Designing a minibinder against an AAA family ATPase

The starting design has 82 residues and lays two helices and a strand against its target, an AAA family ATPase from Alphaproteobacteria.

Target: MADLEQKAIGLLRITQIKVLVIDEVHNLLCGSHRDQRVILNTLRFLSNELRMSLVCFGVMEAREAIHGDVQLARRFEAFTLPRWSANQEFEDLIRAALRNLPLRQPSVLTAKSLRHILQATQGLTAGIFTMLNALTIATIENGREQITDDAVLQWTPLIQPEAAYS

Starting design: LSEEEQLKILAEAAGKKIKKIASKVVKIVKEFLDKDKDKDKDKEKDKEKEKALKILEEHIEDLILRYMYDPDNGQIFVLKAN

Predicted starting complex, target first:
């Protein structure tokens, strides 16, 4: 870890790189509180001593780690990529997805069905596509080859782990 | 729909949001870099900087797309100029 970091810092200085994009920063911050502090201090060093702009992508765990360091938290602008909500962008997503399904009949859904999709998937993109794929398979198997409002409204996620453990 | 097809559909539907967020991220990066630079009169260096920022913006757009697809509440942190 430390040897690789030292080689990376030396290379960055030689090449005069001014921007560093760190993907999956939560993986660097997943260790003990002491290990997190080492990584956070390295980020502070890169910004202060090497005058580098930093862009980090991660998940909520990274946000929590960074906000645990008040000095560092003040220095970052944070953006959250939210779940889908009931708006035109979501309607456009569903409409585009439906046009691309391998079905013989066009699928047109009401606003009520769109709201049900959001509720069933919690607005998570991967979940939305999983639901649409499952509905597509079901309508191919029954021969209708069209996703209907009734099919959407009756669809239940196969897995609800939080409810299953109550 | 394959994952590649799903990402393409997402890019079409959310393209404006992705570009807007990426533009905000790159603006903060540019402000950071401008605050630290000496006054540089080299026009060719300014063109190279603009080209590099455009490449950066495209990279940021791709990462935003991927973080919209899978993780719940993806996070972006951008170091501010102080």
């Amino acid at each position: 870890m430390a040897d690789l970091e030292q080689k990376a810092i030396g290379l960055l200085r030689i090449t005069q790189i001014k921007v560093l994009v760190i993907d999956e920063v939560h993986n660097l911050l997943c260790g003990s509180h002491r290990d997190q502090r080492v990584i956070l201090n390295t980020l502070r060093f890169l910004s202060n001593e090497l005058r580098m702009s930093l862009v980090c992508f991660g998940v909520m765990e990274a946000r929590e780690a960074i906000h645990g360091d008040v000095q560092l938290a003040r220095r970052f602008e944070a953006f959250t990529l939210p779940r889908w909500s009931a708006n035109q962008e979501f309607e456009d997503l569903i409409r585009a997805a439906l046009r691309n399904l391998p079905l013989r009949q066009p699928s047109v859904l009401t606003a009520k069905s769109l709201r049900h999709i959001l509720q069933a998937t919690q607005g998570l993109t991967a979940g939305i596509f999983t639901m649409l794929n499952a509905l597509t398979i079901a309508t191919i198997e029954n021969g209708r080859e069209q996703i209907t409002d009734d099919a959407v409204l009756q669809w239940t996620p196969l897995i609800q782990p939080e409810a299953a453990y109550s | 729909l394959s994952e590649e097809e799903q990402l393409k559909i997402l890019a079409e539907a959310a393209g404006k949001k992705i570009k807007k967020i990426a533009s905000k991220v790159v603006k903060i990066v540019k402000e950071f870099l401008d605050k630290d630079k000496d006054k540089d009169k080299d026009k060719e260096k300014d063109k190279e900087k603009e080209k590099a920022l455009k490449i950066l913006e495209e990279h940021i757009e791709d990462l935003i797309l991927r973080y919209m697809y899978d993780p719940d509440n993806g996070q972006i942190f951008v170091l501010k100029a102080n």

The binder's first helix runs from the target's N100 and F129 across F79 to R51, its second covers F57, and its strand pairs with the target's backbone on both sides. All structures and outcomes here are computed, and none is measured. Each design is compared with the incumbent, the best so far. Mutations are in the binder, and the residues they contact are the target's.

1. What do E5L and F77L do? E5 has no steady partner, while F77 packs against A62, R63, I66, F76 and A78. The modelled interaction gets stronger, and this design becomes the incumbent. L5 reaches N100, and L77 keeps the backbone bond to C56 with fewer side-chain contacts. The added packing at position 5 may help, though neither mutation is tested alone.

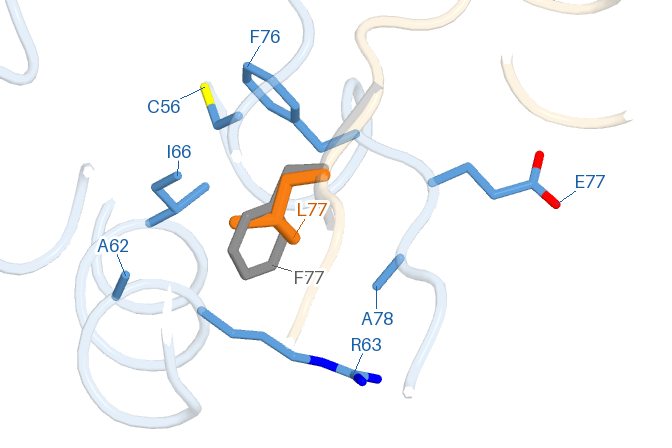
F77L beside the target's R63, I66 and F76, with the old side chain gray, the new one orange and target residues blue. Only one of the repeated predictions is pictured each time, with dashes for its possible hydrogen bonds; the text counts only contacts that most of the models share.

2. How do L5M and Y69S fare? L5 touches N100, and Y69 packs on F129 and forms a backbone bond with A126. The modelled interaction weakens, so both are dropped. M5 still meets N100, but S69 only grazes the target, and the binder's D72 loses its salt bridge to R83. Which change matters is unclear.

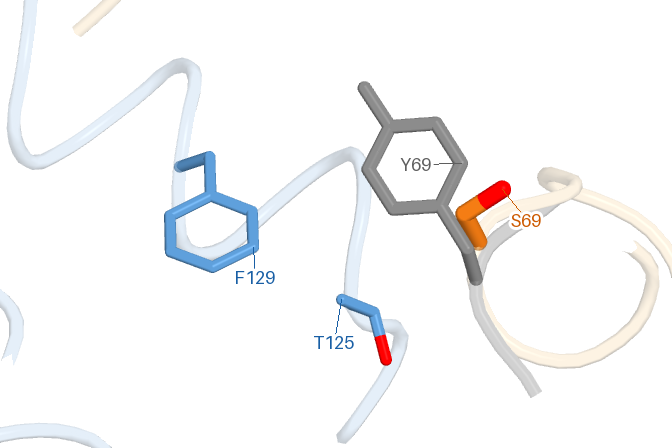
Y69S with the target's T125 and F129.

3. What about E12L with Y67W? E12 forms a salt bridge with R99; Y67 hydrogen-bonds to D23 and E24 and lies on F57 and G58. The modelled interaction is about the same, and the incumbent stays. W67 keeps the D23 bond and spreads onto H26, V59 and L81, while L12 finds no partner. Gains and losses may cancel.

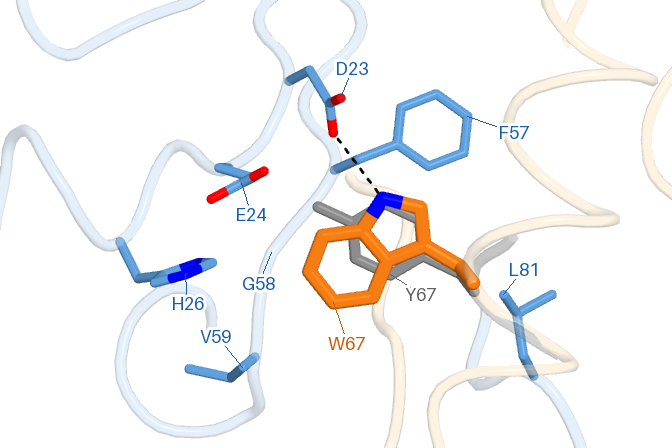
Y67W among the target's D23, H26, F57 and V59.

4. Do V29I and Q75M change anything? V29 touches V19, and Q75 lies along V59 and M60, hydrogen-bonding to R63 and T80. They weaken the modelled interaction and are discarded. I29 adds V55, while M75 keeps most of the packing but cannot make glutamine's side-chain bonds. These contacts alone do not settle the cause.

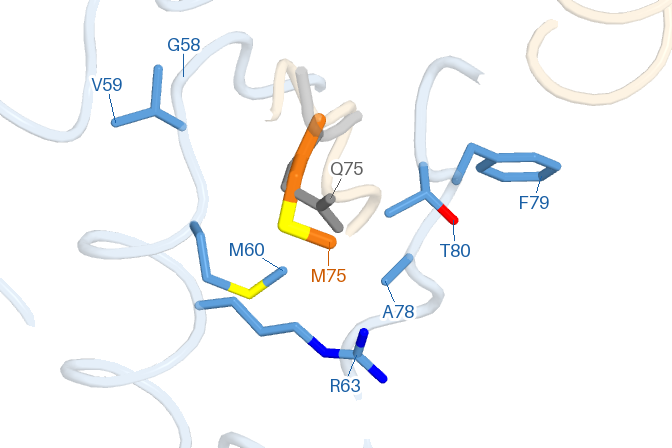
Q75M near the target's M60, R63 and T80.

5. What follows from A13V, N73Q, Q75V and L79T? A13 touches D92 and L93, N73 skims M60, Q75 bonds to R63 and T80, and L79 packs on S47, L54, R75 and F76. A stronger modelled interaction makes this the incumbent. V13 keeps its partners, Q73 packs on M60, and T79 adds a hydrogen bond to L54's backbone. V75 gives up glutamine's side-chain bonds, so they appear dispensable. Valine and threonine, branched close to the backbone, generally suit strands, which may contribute.

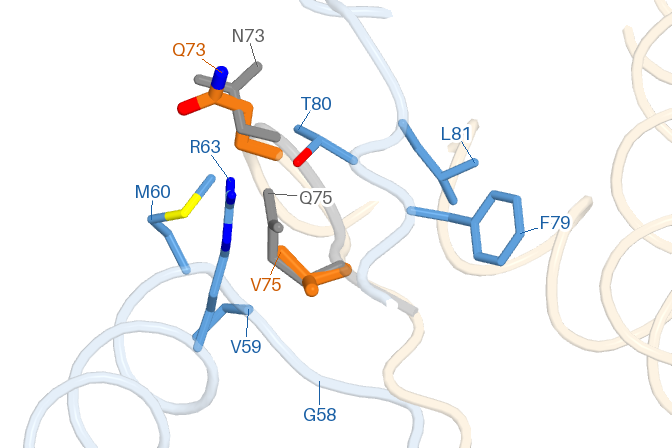
Q75V and N73Q beside the target's V59, M60, R63 and T80.

6. Where do L1M and I60V lead? L1 packs on N100, L101 and F129, and I60 on F57. The modelled interaction strengthens, and both are carried forward. M1 trades N100 for A97 and retains a backbone bond to N133, while V60 only brushes F57. Flexible methionine may settle better here, but its share is unknown.

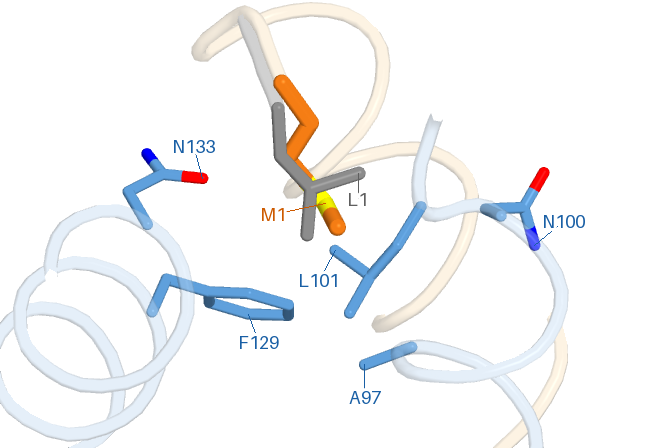
L1M among the target's A97, L101, F129 and N133.

7. What comes of H59F, L63K, D70G and D72E? H59 touches V21, L63 rests on F57, D70 grazes A126, and D72 pairs with R83 and touches L124. The modelled interaction holds roughly level, so none is kept. F59 adds L12, G70 stays marginal, and K63 gains a salt bridge to D23 as E72 leaves R83 for V59. One charge pair may simply replace another.

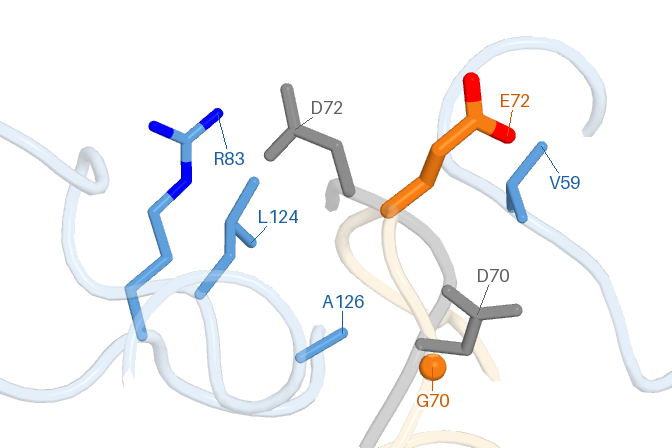
D72E and D70G with the target's V59, R83, L124 and A126.

8. How does the binder respond to M1F and L33F? M1 sits against A97, L101 and F129, and L33 against K18. The modelled interaction becomes far weaker, and the incumbent stands. Yet F1 adds packing on N133, and F33 reaches I17, V19 and S53. Contacts do not explain the drop; one or both rigid rings may fit poorly.

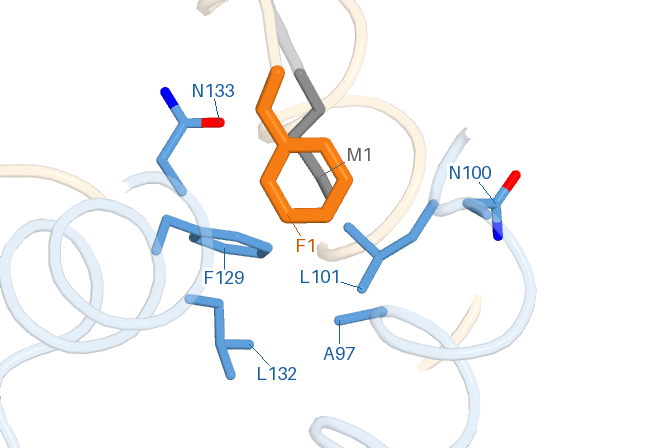
M1F beside the target's A97, L101, F129 and N133.

9. What is the effect of I28V and M68I? I28 packs on E77 and F79; M68 touches L81 and bonds through its backbone to T125. Little changes in the modelled interaction, and neither is adopted. V28 keeps F79 and I68 keeps both partners, suggesting that similar hydrophobic side chains can serve here.

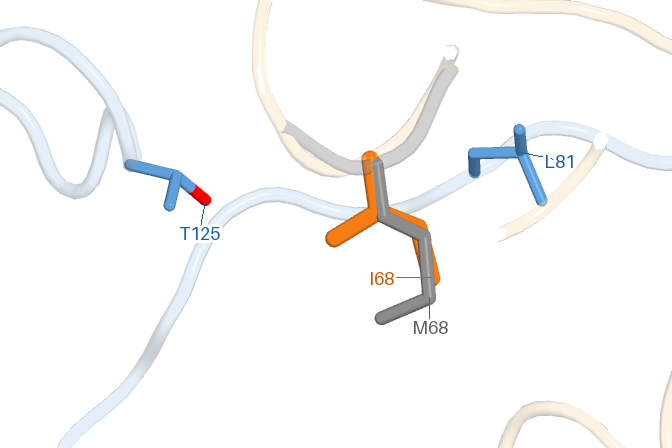
M68I with the target's L81 and T125.

10. And D72N with V78L? D72 pairs with R83 and touches L124, while V78 packs on V55 and F79. The modelled interaction stays much as it was, as does the incumbent. N72 shifts to V59, and L78 preserves valine's contacts. The R83 salt bridge again looks dispensable.

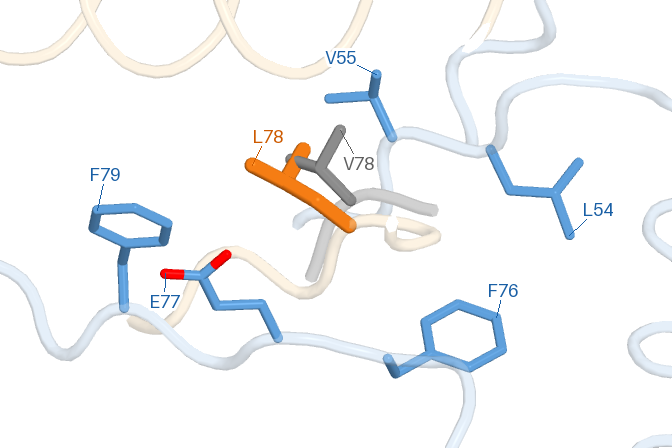
V78L between the target's V55 and F79.

11. What happens with Y69A and D70G? Y69 packs on A126 and shares a backbone bond with it, and D70 only skims it. The modelled interaction grows stronger, giving a new incumbent. Both new residues hardly meet the target, but the binder's V13, K17 and I21 gain W84, P82 and L81, respectively. The binder may reseat, although similar contacts appear in designs that gain nothing. Tyrosine is evidently not essential, so its loss alone is unlikely to explain design 2.

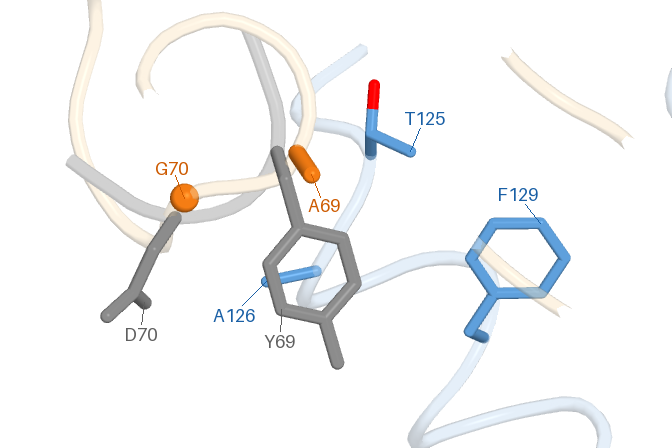
Y69A and D70G near the target's T125, A126 and F129.

12. How do A52Y and K80Y turn out? A52 touches I17, and K80 packs on R75 and F76 and forms a salt bridge with E77. The result is a weaker modelled interaction, and both are set aside. Y80 bonds to R74's backbone but lacks the charge to pair with E77. Y52 loses I17, as do the binder's K49 and L53, so the bulky ring may disturb that patch.

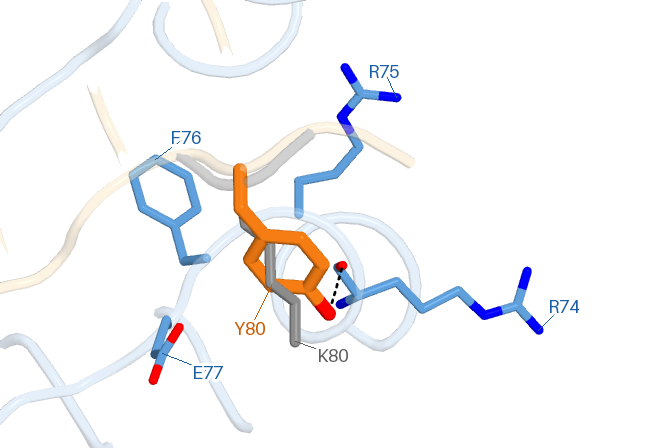
K80Y with the target's R74, R75, F76 and E77.

13. What do I9V, V13L, D72W and T79F bring? I9 touches A96 and N100; V13 meets W84, E89, D92 and L93; D72 now rests on V59; and T79 bonds to L54's backbone. The modelled interaction gets weaker, leaving the incumbent in place. V9 scarcely reaches the target, L13 keeps only D92, and W72 stays on V59. F79 in the binder adds packing but loses threonine's side-chain bond. That loss or the looser first helix could be responsible.

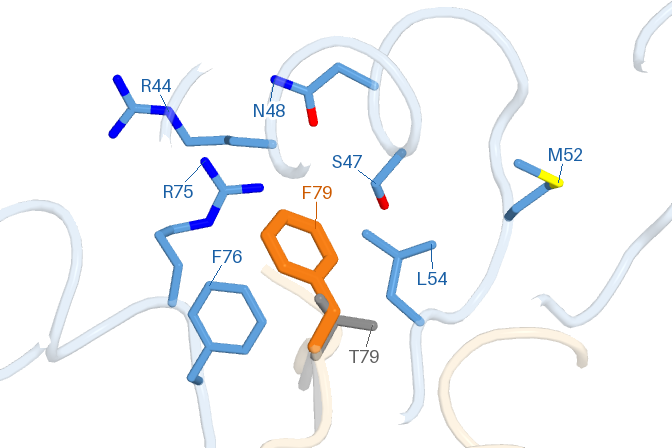
T79F among the target's S47, L54, R75 and F76.

14. Do H59K and V75E matter? H59 now touches L12, and V75 packs along G58, V59, M60 and R63. The modelled interaction is essentially unchanged, and neither is retained. K59 makes little contact, while E75 gains a salt bridge to R63 and a hydrogen bond to T80. The cost of shedding water may offset these polar bonds.

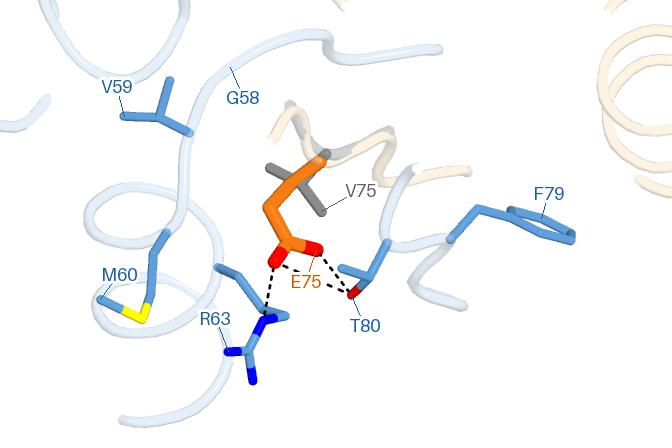
V75E beside the target's V59, R63 and T80.

15. What results from L10A, F32M, L63A and V78I? L10 packs on W84 and T125, F32 on R51, M52 and S53, L63 on F57, and V78 on V55 and F79. Together they make the modelled interaction weaker and are dropped. A10 loses both partners and M32 keeps only S53, while A63 and I78 retain theirs. Shrinking several hydrophobic side chains at once probably leaves the interface less well filled.

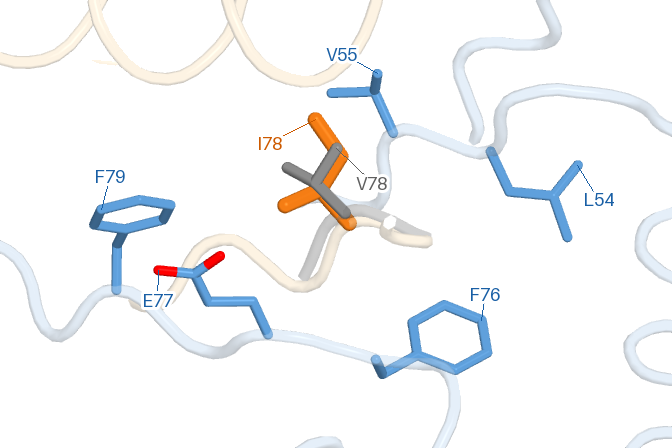
V78I with the target's V55, E77 and F79.

16. What about L10V and H59F? L10 lies on W84 and T125, and H59 on L12. No clear shift appears in the modelled interaction, so the incumbent remains. V10 moves to F129 and F59 to V21, perhaps exchanging one hydrophobic contact for another.

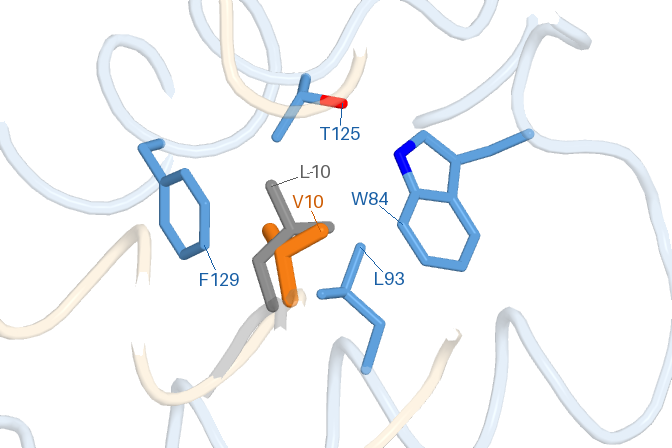
L10V among the target's W84, T125 and F129.

17. How do D36E and L56G fare? D36 forms a salt bridge with R51, and L56 packs on I14 and V19. The modelled interaction weakens, and neither is kept. E36 touches R51 without the salt bridge, G56 has no partner, and the binder's L33, K49 and A52 lose I17. Glycine removes packing and tends to destabilize helices, making it a plausible cause.

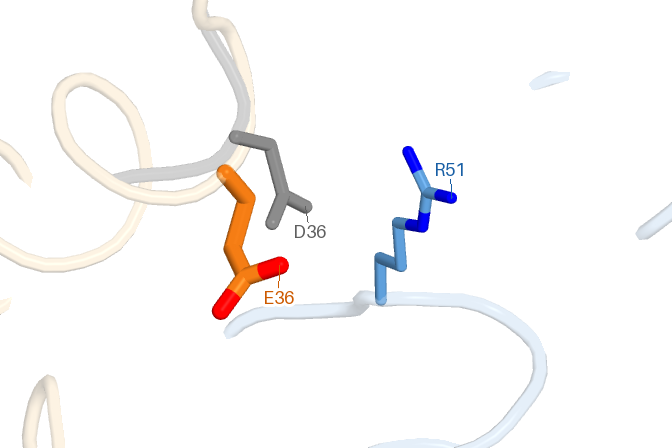
D36E beside the target's R51.

The best design overall is design 11, with a far stronger modelled interaction than the start. It carries L1M, E5L, A13V, I60V, Y69A, D70G, N73Q, Q75V, F77L and L79T.

Final design: MSEELQLKILAEVAGKKIKKIASKVVKIVKEFLDKDKDKDKDKEKDKEKEKALKILEEHVEDLILRYMAGPDQGVILVTKAN

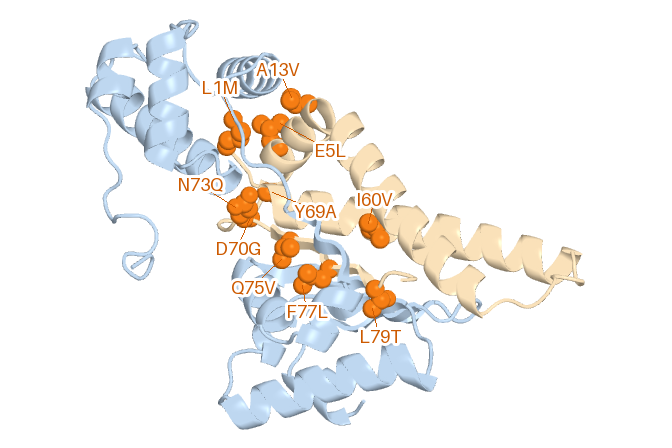
The final complex, with the target pale blue, the binder pale orange and side chains that differ from the start as orange spheres.

What does this target want? The predictions favor a binder strand at positions 74 to 79 pairing with the target's backbone on both sides, with compact V75, L77 and T79. They favor aliphatic side chains at binder positions 1, 5, 9, 10 and 13, facing the target's helices and W84. The binder's F32 and L56 supply further hydrophobic packing, and its I64 and Y67 cover the target's F57. Binder positions 69 and 70 can be small, while D36 and K80 complement the target's R51 and E77.

Because the mutations come in groups, the cautions are tentative. The predictions argue most against phenylalanines at binder positions 1 and 33 together, and also against the combinations that put a ring at 52, put glycine at 56 or shrink several hydrophobic side chains. Extra contacts alone do not promise a stronger modelled interaction.